# A nanobody against an RNA-binding protein from Pseudomonas

A histidine stands at the end of a short strand in the target, an RNA-binding protein from Pseudomonas. Near it lie two tyrosines, helical glutamates and a loop bearing arginine and lysine. The binder is a 117-residue nanobody.

The target, possibly one domain of the protein: MRKLILHLKGEYFDEIKAGRKPKEYRLVTPYWEKRLVGRTYDGIELARGYPKRGDVENRLTLPWLGYQRETILHRHFGPHPVEVFAISVAIEPEPESSEVIGTASTVR

The starting nanobody: DVQLVESGGGVVQPGGSLRLSCVASGYTSSIYSIGWYRQAPGKEREKVAHIESLGFMVLADSAKGRFTISRDESKNTVYLQMNSLRPEDTAAYYCRAVIQITYRQYWGQGTLVTVSS

Predicted structure:
């Protein structure tokens, strides 16, 4: 059994736990390429910082649903767009597309 | 439910600029992601850029270096500033919002951008 363990800033963890953040980002670096590219996990464990053993409130276990490559801009990574692995951490699967006129549809 | 209304499309010469606006209304506090997609004739709809919670902006290759996405939360409005426009940017531009928790998507009616001399 192999889980990918991610330690998150409290703000990011809290948004994921609340269902407001379905992606967690990591820079495309040799370290993350080694951990993600061509690898399969049995699940993801998210930790709010470095919680003590037995602290269930500050841990989440989610299914491994893979990642995508994306380009993002965020002040945390500086003033320029950066390439990231966008790791799936959604609490619920994304819904199918729905009707037009302010109604959602999926575009890939 | 969320309603989205785009504006700012039009005809512009190559090298020109346009600023698209998307005004969101309804249950806008439930939006976790809002941004822009486009569809040129005969092509698939593609992402241009969107803004997520915590200020993350996701950019397509077509947007890098020329397009800027921004948000005015007081007006529930998302902007796409398009600079150095090219004929291949000609498309219908759509605003999309994604709702937190359920990830349901809402789309505007679109605004047409035509880049030609």
């Amino acid at each position: 059994m192999r889980k990918l363990i991610l330690h998150l800033k409290g703000e990011y963890f809290d948004e994921i736990k609340a269902g407001r953040k379905p992606k967690e980002y990591r820079l495309v670096t040799p370290y993350w390429e080694k951990r993600l590219v061509g690898r399969t996990y049995d699940g993801i464990e998210l930790a709010r910082g470095y919680p003590k053993r037995g602290d269930v409130e500050n841990r989440l276990t989610l299914p491994w649903l893979g990642y995508q490559r994306e380009t993002i801009l965020h002040r945390h990574f500086g003033p320029h767009p950066v390439e990231v692995f966008a790791i799936s951490v959604a609490i619920e699967p994304e819904p199918e597309s729905s009707e037009v006129i302010g109604t959602a549809s999926t575009v890939r | 439910d969320v309603q989205l209304v785009e504006s700012g499309g039009g005809v512009v010469q190559p090298g020109g600029s346009l600023r698209l606006s998307c005004v969101a209304s309804g249950y806008t506090s439930s939006i976790y992601s809002i941004g822009w997609y486009r569809q040129a004739p005969g092509k698939e709809r593609e992402k241009v850029a969107h803004i997520e919670s915590l200020g993350f902006m996701v950019l397509a290759d077509s947007a890098k270096g020329r397009f800027t996405i921004s948000r005015d939360e007081s007006k529930n409005t998302v902007y796409l500033q398009m600079n150095s426009l090219r004929p291949e940017d000609t498309a219908a531009y759509y605003c999309r919002a994604v709702i937190q928790i359920t990830y349901r998507q809402y789309w505007g009616q679109g605004t047409l951008v035509t880049v030609s001399s």

Numbering is sequential along each chain, not by an antibody scheme. Structures and effects alike are computed: each verdict comes from a model of the interface, not from experiment.

At the start, the binder's CDR2 pairs backbone to backbone with target T71 and L73, while its CDR3 touches target G19, R20 and P22. All mutations are in the binder. Each mutant is built from and compared with the current lead, initially the starting design.

## 1. Positions 52 and 53

E to N at position 52 and S to N at position 53, both in CDR2, are strongly disfavored by the calculation. In the current lead, binder E52 hydrogen-bonds to target Y25, and binder S53 to the backbone of target R20. The mutant cannot be placed reliably, so its contacts are unknown. Asparagine is shorter than glutamate and bulkier than serine, and either difference could upset these bonds.

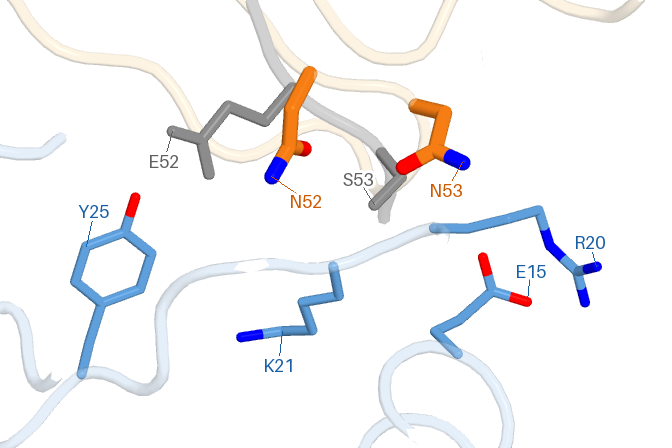
S to N at position 53 and E to N at position 52, overlaid on the earlier pose near target E15, R20 and Y25, with old side chains gray, new ones orange and target residues blue. Here and below, any dashes link polar atoms that lie close in one sampled model; the text follows the consensus of the predictions, so the two can differ.

## 2. Positions 56 and 103

F to D at position 56 with Y to D at position 103 has a large negative predicted effect. Binder F56, in CDR2, rests against target Y12, Y25, I72 and H74, while binder Y103, in CDR3, meets target P22, A90 and E92. No trustworthy pose emerges. Small, charged aspartates are probably poor substitutes for rings on these largely nonpolar surfaces.

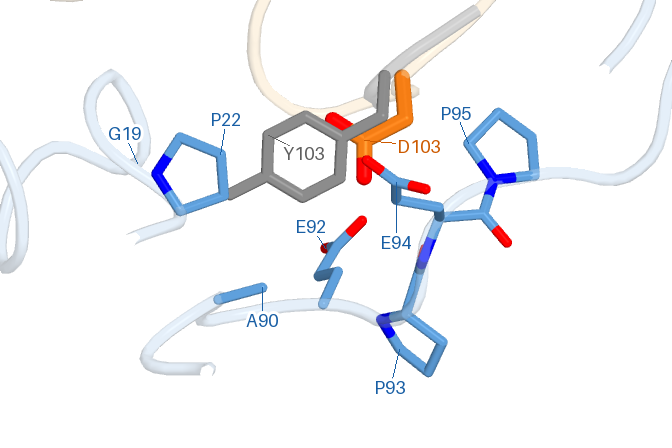
Y to D at position 103, overlaid on the earlier pose near target P22, A90 and E92.

## 3. Positions 56 and 102

F to W at position 56 and T to S at position 102 are predicted to destabilize the complex. Tryptophan keeps the phenylalanine's partners and also reaches target K21, H76 and F77. The CDR3 serine grazes target P95, where threonine had no stable partner. However, binder L54 loses target K21, and binder I101 stops packing against target G19. The larger ring may gain its contacts at a neighbor's expense.

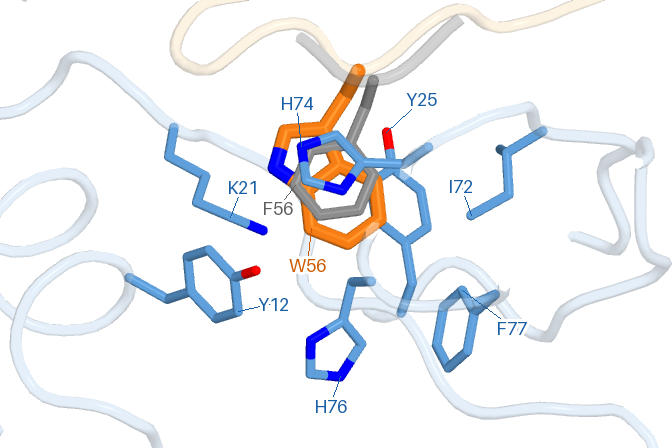
F to W at position 56, with target Y12, K21, Y25, H76 and F77.

## 4. Positions 53 and 54

The calculation disfavors S to A at position 53 with L to I at position 54. Isoleucine, like leucine, lies against target E11, Y12, E15 and K21 and keeps a backbone hydrogen bond to target H74. Alanine touches target K21 but lacks the serine's bond to the R20 backbone. The missing hydroxyl is a plausible cost, apparently not repaid by extra packing from binder F56 and Y103.

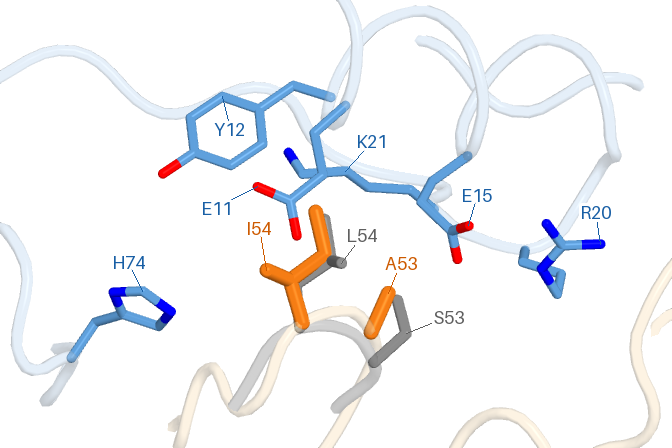
L to I at position 54 and S to A at position 53, with target Y12, E15, R20 and K21.

## 5. Positions 56 and 58

With F to L at position 56 and V to T at position 58, the predicted effect is strongly negative. The model finds no dependable arrangement. Leucine removes the ring beside the target's tyrosines, and threonine puts a hydroxyl where binder V58 leans on target E70. Either could be responsible.

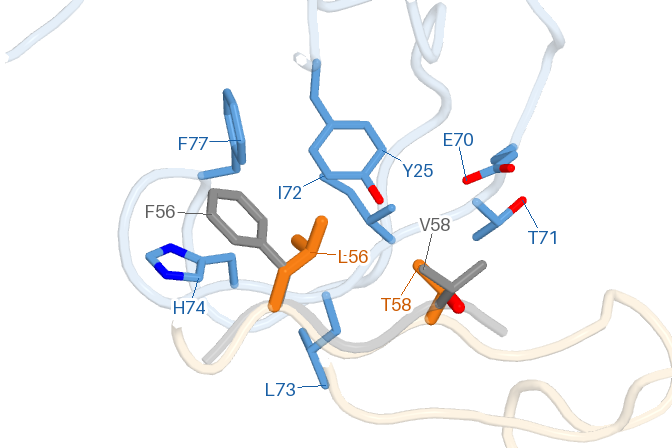
F to L at position 56 and V to T at position 58, overlaid on the earlier pose near target Y25, E70, I72 and H74.

## 6. Positions 57 and 102

M to V at position 57 and T to I at position 102 leave the predicted stability essentially unchanged. Valine preserves both the packing and the backbone bond with target L73, as suits a residue common in strands. Position 102 still has no lasting contact. The binder shifts, and its S53 trades the target's R20 backbone for E15, while its Y32 and V58 lose target P22 and E70, respectively. The current lead stays.

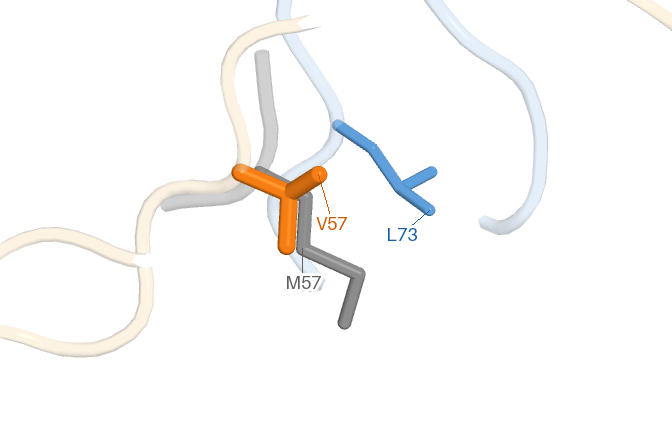
M to V at position 57, beside target L73.

## 7. Positions 53 and 102

S to T at position 53 with T to M at position 102 is favored by the calculation. In place of the serine's bond to the target's R20 backbone, threonine hydrogen-bonds to target E15 and packs against E15 and K21. A hydroxyl plus a methyl may suit this mixed surface. Methionine finds no regular partner, but its contribution cannot be separated. The pose moves, and binder I101 leaves target G19 while binder Y103 leaves target P22. Both mutations carry forward in the new current lead.

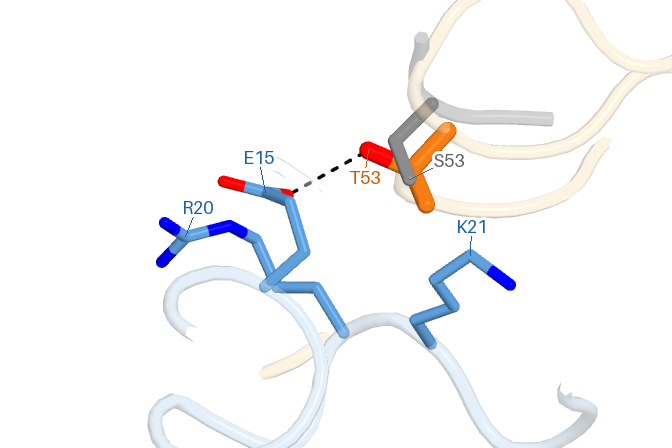
S to T at position 53, with target E15, R20 and K21.

## 8. Positions 54 and 56

L to D at position 54 and F to I at position 56 are predicted to destabilize the complex severely. Aspartate retains the backbone bond to target H74 but none of the leucine's packing, and isoleucine no longer reaches target Y12. In the shifted pose, binder T53 also loses target E15. Uncovering Y12 and bringing a negative charge toward the helix's glutamates are both likely costs.

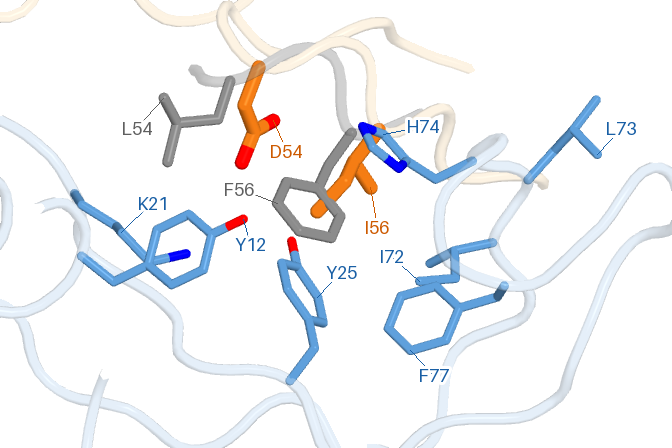
F to I at position 56 and L to D at position 54, with target Y12, K21, Y25 and H74.

## 9. Positions 100 and 103

For Q to L at position 100 with Y to R at position 103, both in CDR3, the predicted effect is positive. Glutamine hydrogen-bonded to target R20, whereas leucine spreads across target R20, K21, P22 and E92. Arginine gives up the tyrosine's hold on target G19, E92, E94 and P95 and only brushes I91 and P93.

As the binder resettles, its Y37 and R96 meet target P95, and R96 bonds to the backbone of target P93. This new packing seems to outweigh the losses, which include the bond from binder T53 to target E15. The mutant becomes the current lead, with both mutations kept.

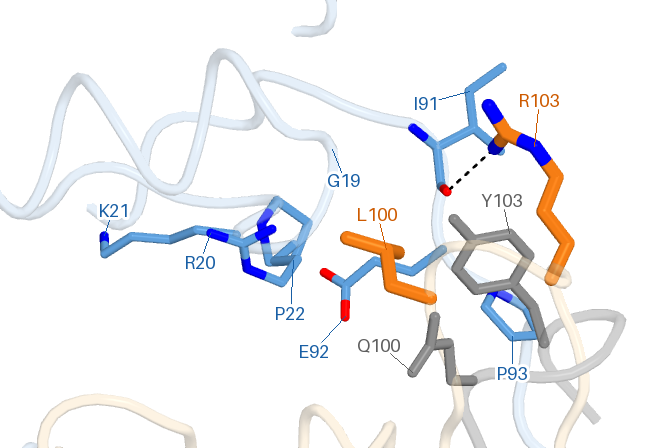
Q to L at position 100 and Y to R at position 103, with target R20, K21, P22, E92 and P93.

## 10. Positions 54 and 103

The calculation strongly disfavors L to K at position 54 with R to L at position 103. Lysine keeps only the backbone bond to target H74, forming no salt bridge with the nearby glutamates. Leucine at 103 finds target P22, but the pose changes and binder Y37 and R96 release the target's P93–P95 stretch. Both losses probably matter.

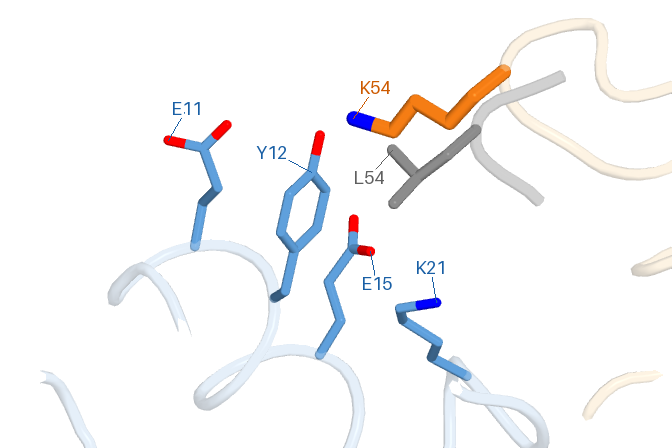
L to K at position 54, with target E11, Y12, E15 and K21.

## 11. Positions 54 and 101

L to D at position 54 and I to V at position 101 give a sharply negative predicted effect. Valine touches target R20 just as isoleucine does, while aspartate again loses all the leucine's packing. The binder moves, its F56 leaving target Y12 and its Y37 leaving target P95. The aspartate is the likelier cause, though it is not tested alone.

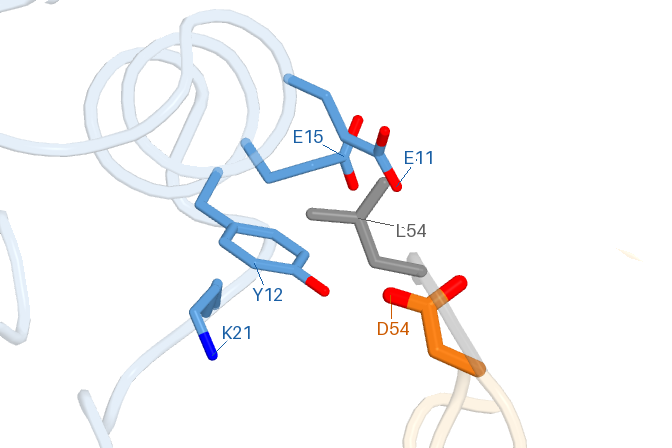
L to D at position 54, with target E11, Y12, E15 and K21.

## 12. Positions 55 and 103

G to T at position 55 with R to V at position 103 is predicted to destabilize the complex greatly. Binder G55 only skims target L73 and H74, and R103 is similarly peripheral, so these contacts explain little. The mutant's pose is too uncertain to read. Glycine may permit a CDR2 turn that threonine resists.

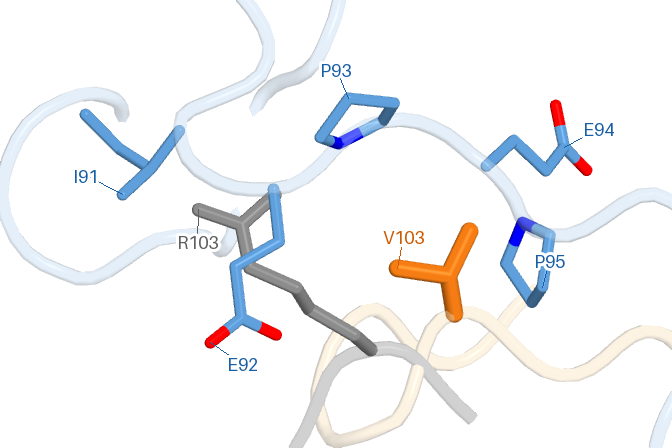
R to V at position 103, near target I91, P93 and P95.

## 13. Positions 54 and 56

L to Y at position 54 and F to L at position 56 are heavily disfavored by the calculation. Despite its size, tyrosine keeps only the backbone bond to target H74. Leucine at 56 retains target Y25, I72 and H74 but misses Y12, and binder L100 loses target E92. Shape appears to matter here as well as hydrophobicity.

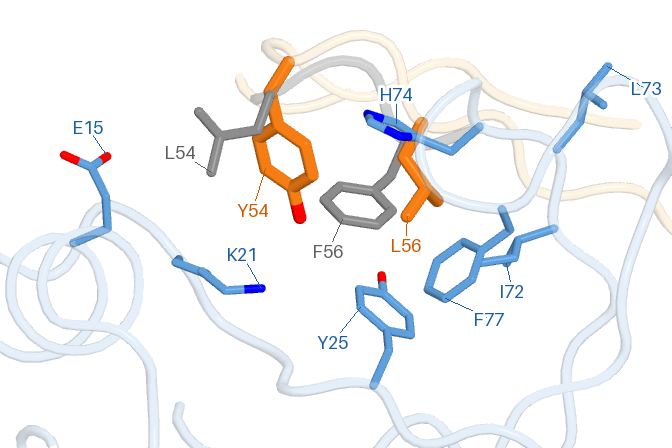
F to L at position 56 and L to Y at position 54, with target E15, K21, Y25 and I72.

## 14. Positions 59 and 103

The predicted effect of L to F at position 59 with R to Y at position 103 is negative. Phenylalanine preserves the CDR2 backbone bond to target T71 but loses the leucine's contact with P81. The restored tyrosine again bonds to the target's G19 backbone, and binder T53 regains target E15. Yet the pose shifts, parting binder Y32, Y37 and V58 from target P22, P95 and E70, respectively. The recovered bonds seem not to cover the lost packing.

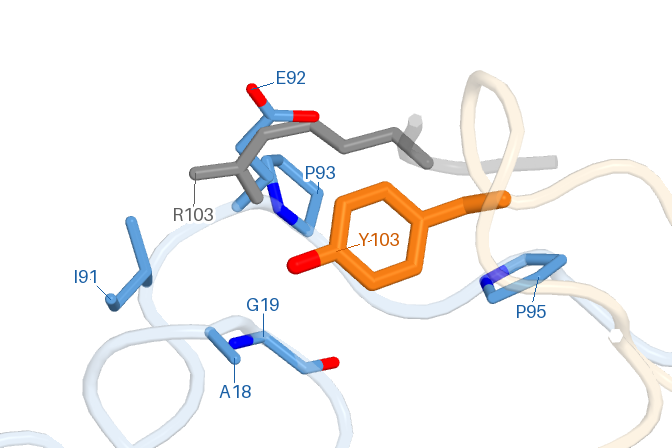
R to Y at position 103, with target G19, E92 and P95.

## 15. Positions 54 and 101

L to D at position 54 together with I to G at position 101 is strongly disfavored by the calculation. No credible pose results. The mutations remove the nonpolar side chains that meet the target's helix and its R20, and glycine may also loosen CDR3.

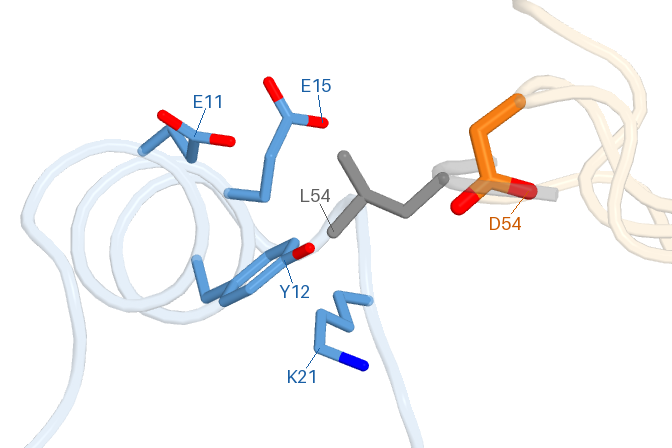
L to D at position 54, with target E11, Y12, E15 and K21.

## 16. Positions 54 and 56

L to H at position 54 and F to L at position 56 are predicted to destabilize the complex. Histidine packs against and hydrogen-bonds to target E15 and keeps the backbone bond to H74, but loses E11, Y12 and K21. Leucine at 56 again falls short of target Y12. The penalty is milder than in mutant 13, which differs only in having tyrosine at 54, perhaps because histidine engages E15.

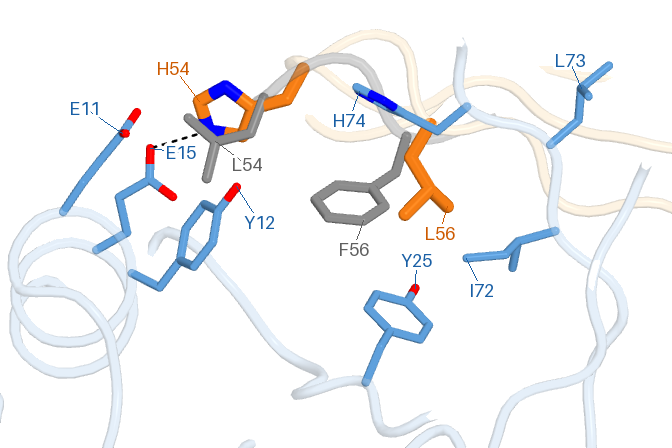
F to L at position 56 and L to H at position 54, with target Y12, E15, Y25 and H74.

## What the target wants

The best design is mutant 9: DVQLVESGGGVVQPGGSLRLSCVASGYTSSIYSIGWYRQAPGKEREKVAHIETLGFMVLADSAKGRFTISRDESKNTVYLQMNSLRPEDTAAYYCRAVILIMRRQYWGQGTLVTVSS

It carries S to T at position 53, Q to L at position 100, T to M at position 102 and Y to R at position 103. The calculation favors it strongly over the start and models its interface with confidence.

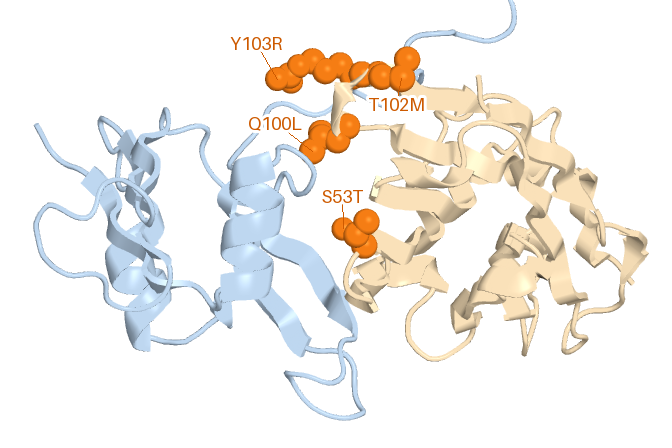
The whole final complex, with the target pale blue, the binder pale orange and side chains that differ from the start as orange spheres.

The predictions favor a CDR2 with leucine at 54 against the target's helix and phenylalanine at 56 among target Y12, Y25, I72 and H74. Both touch Y12, and every mutant altering either is disfavored, although each carries two mutations. Binder positions 57 and 59 pair with the target's strand through their backbones, with methionine or valine acceptable at 57 and leucine retained at 59. Binder E52 bonds to target Y25, and binder K64 forms a salt bridge with target E83. A small hydroxyl-bearing residue appears to suit position 53, though its bond to target E15 is absent from the final model.

In CDR3, the predictions favor leucine at 100, across target R20 to P22, combined with arginine at 103. In that arrangement binder Y37, R96 and W107 gather around target P95. Position 102 shows no clear preference.

The calculation argues against charge or a large ring at 54, and against aspartate, aliphatic residues or tryptophan at 56. More tentatively, it discourages replacing E52 or G55, or removing the side chain of binder I101.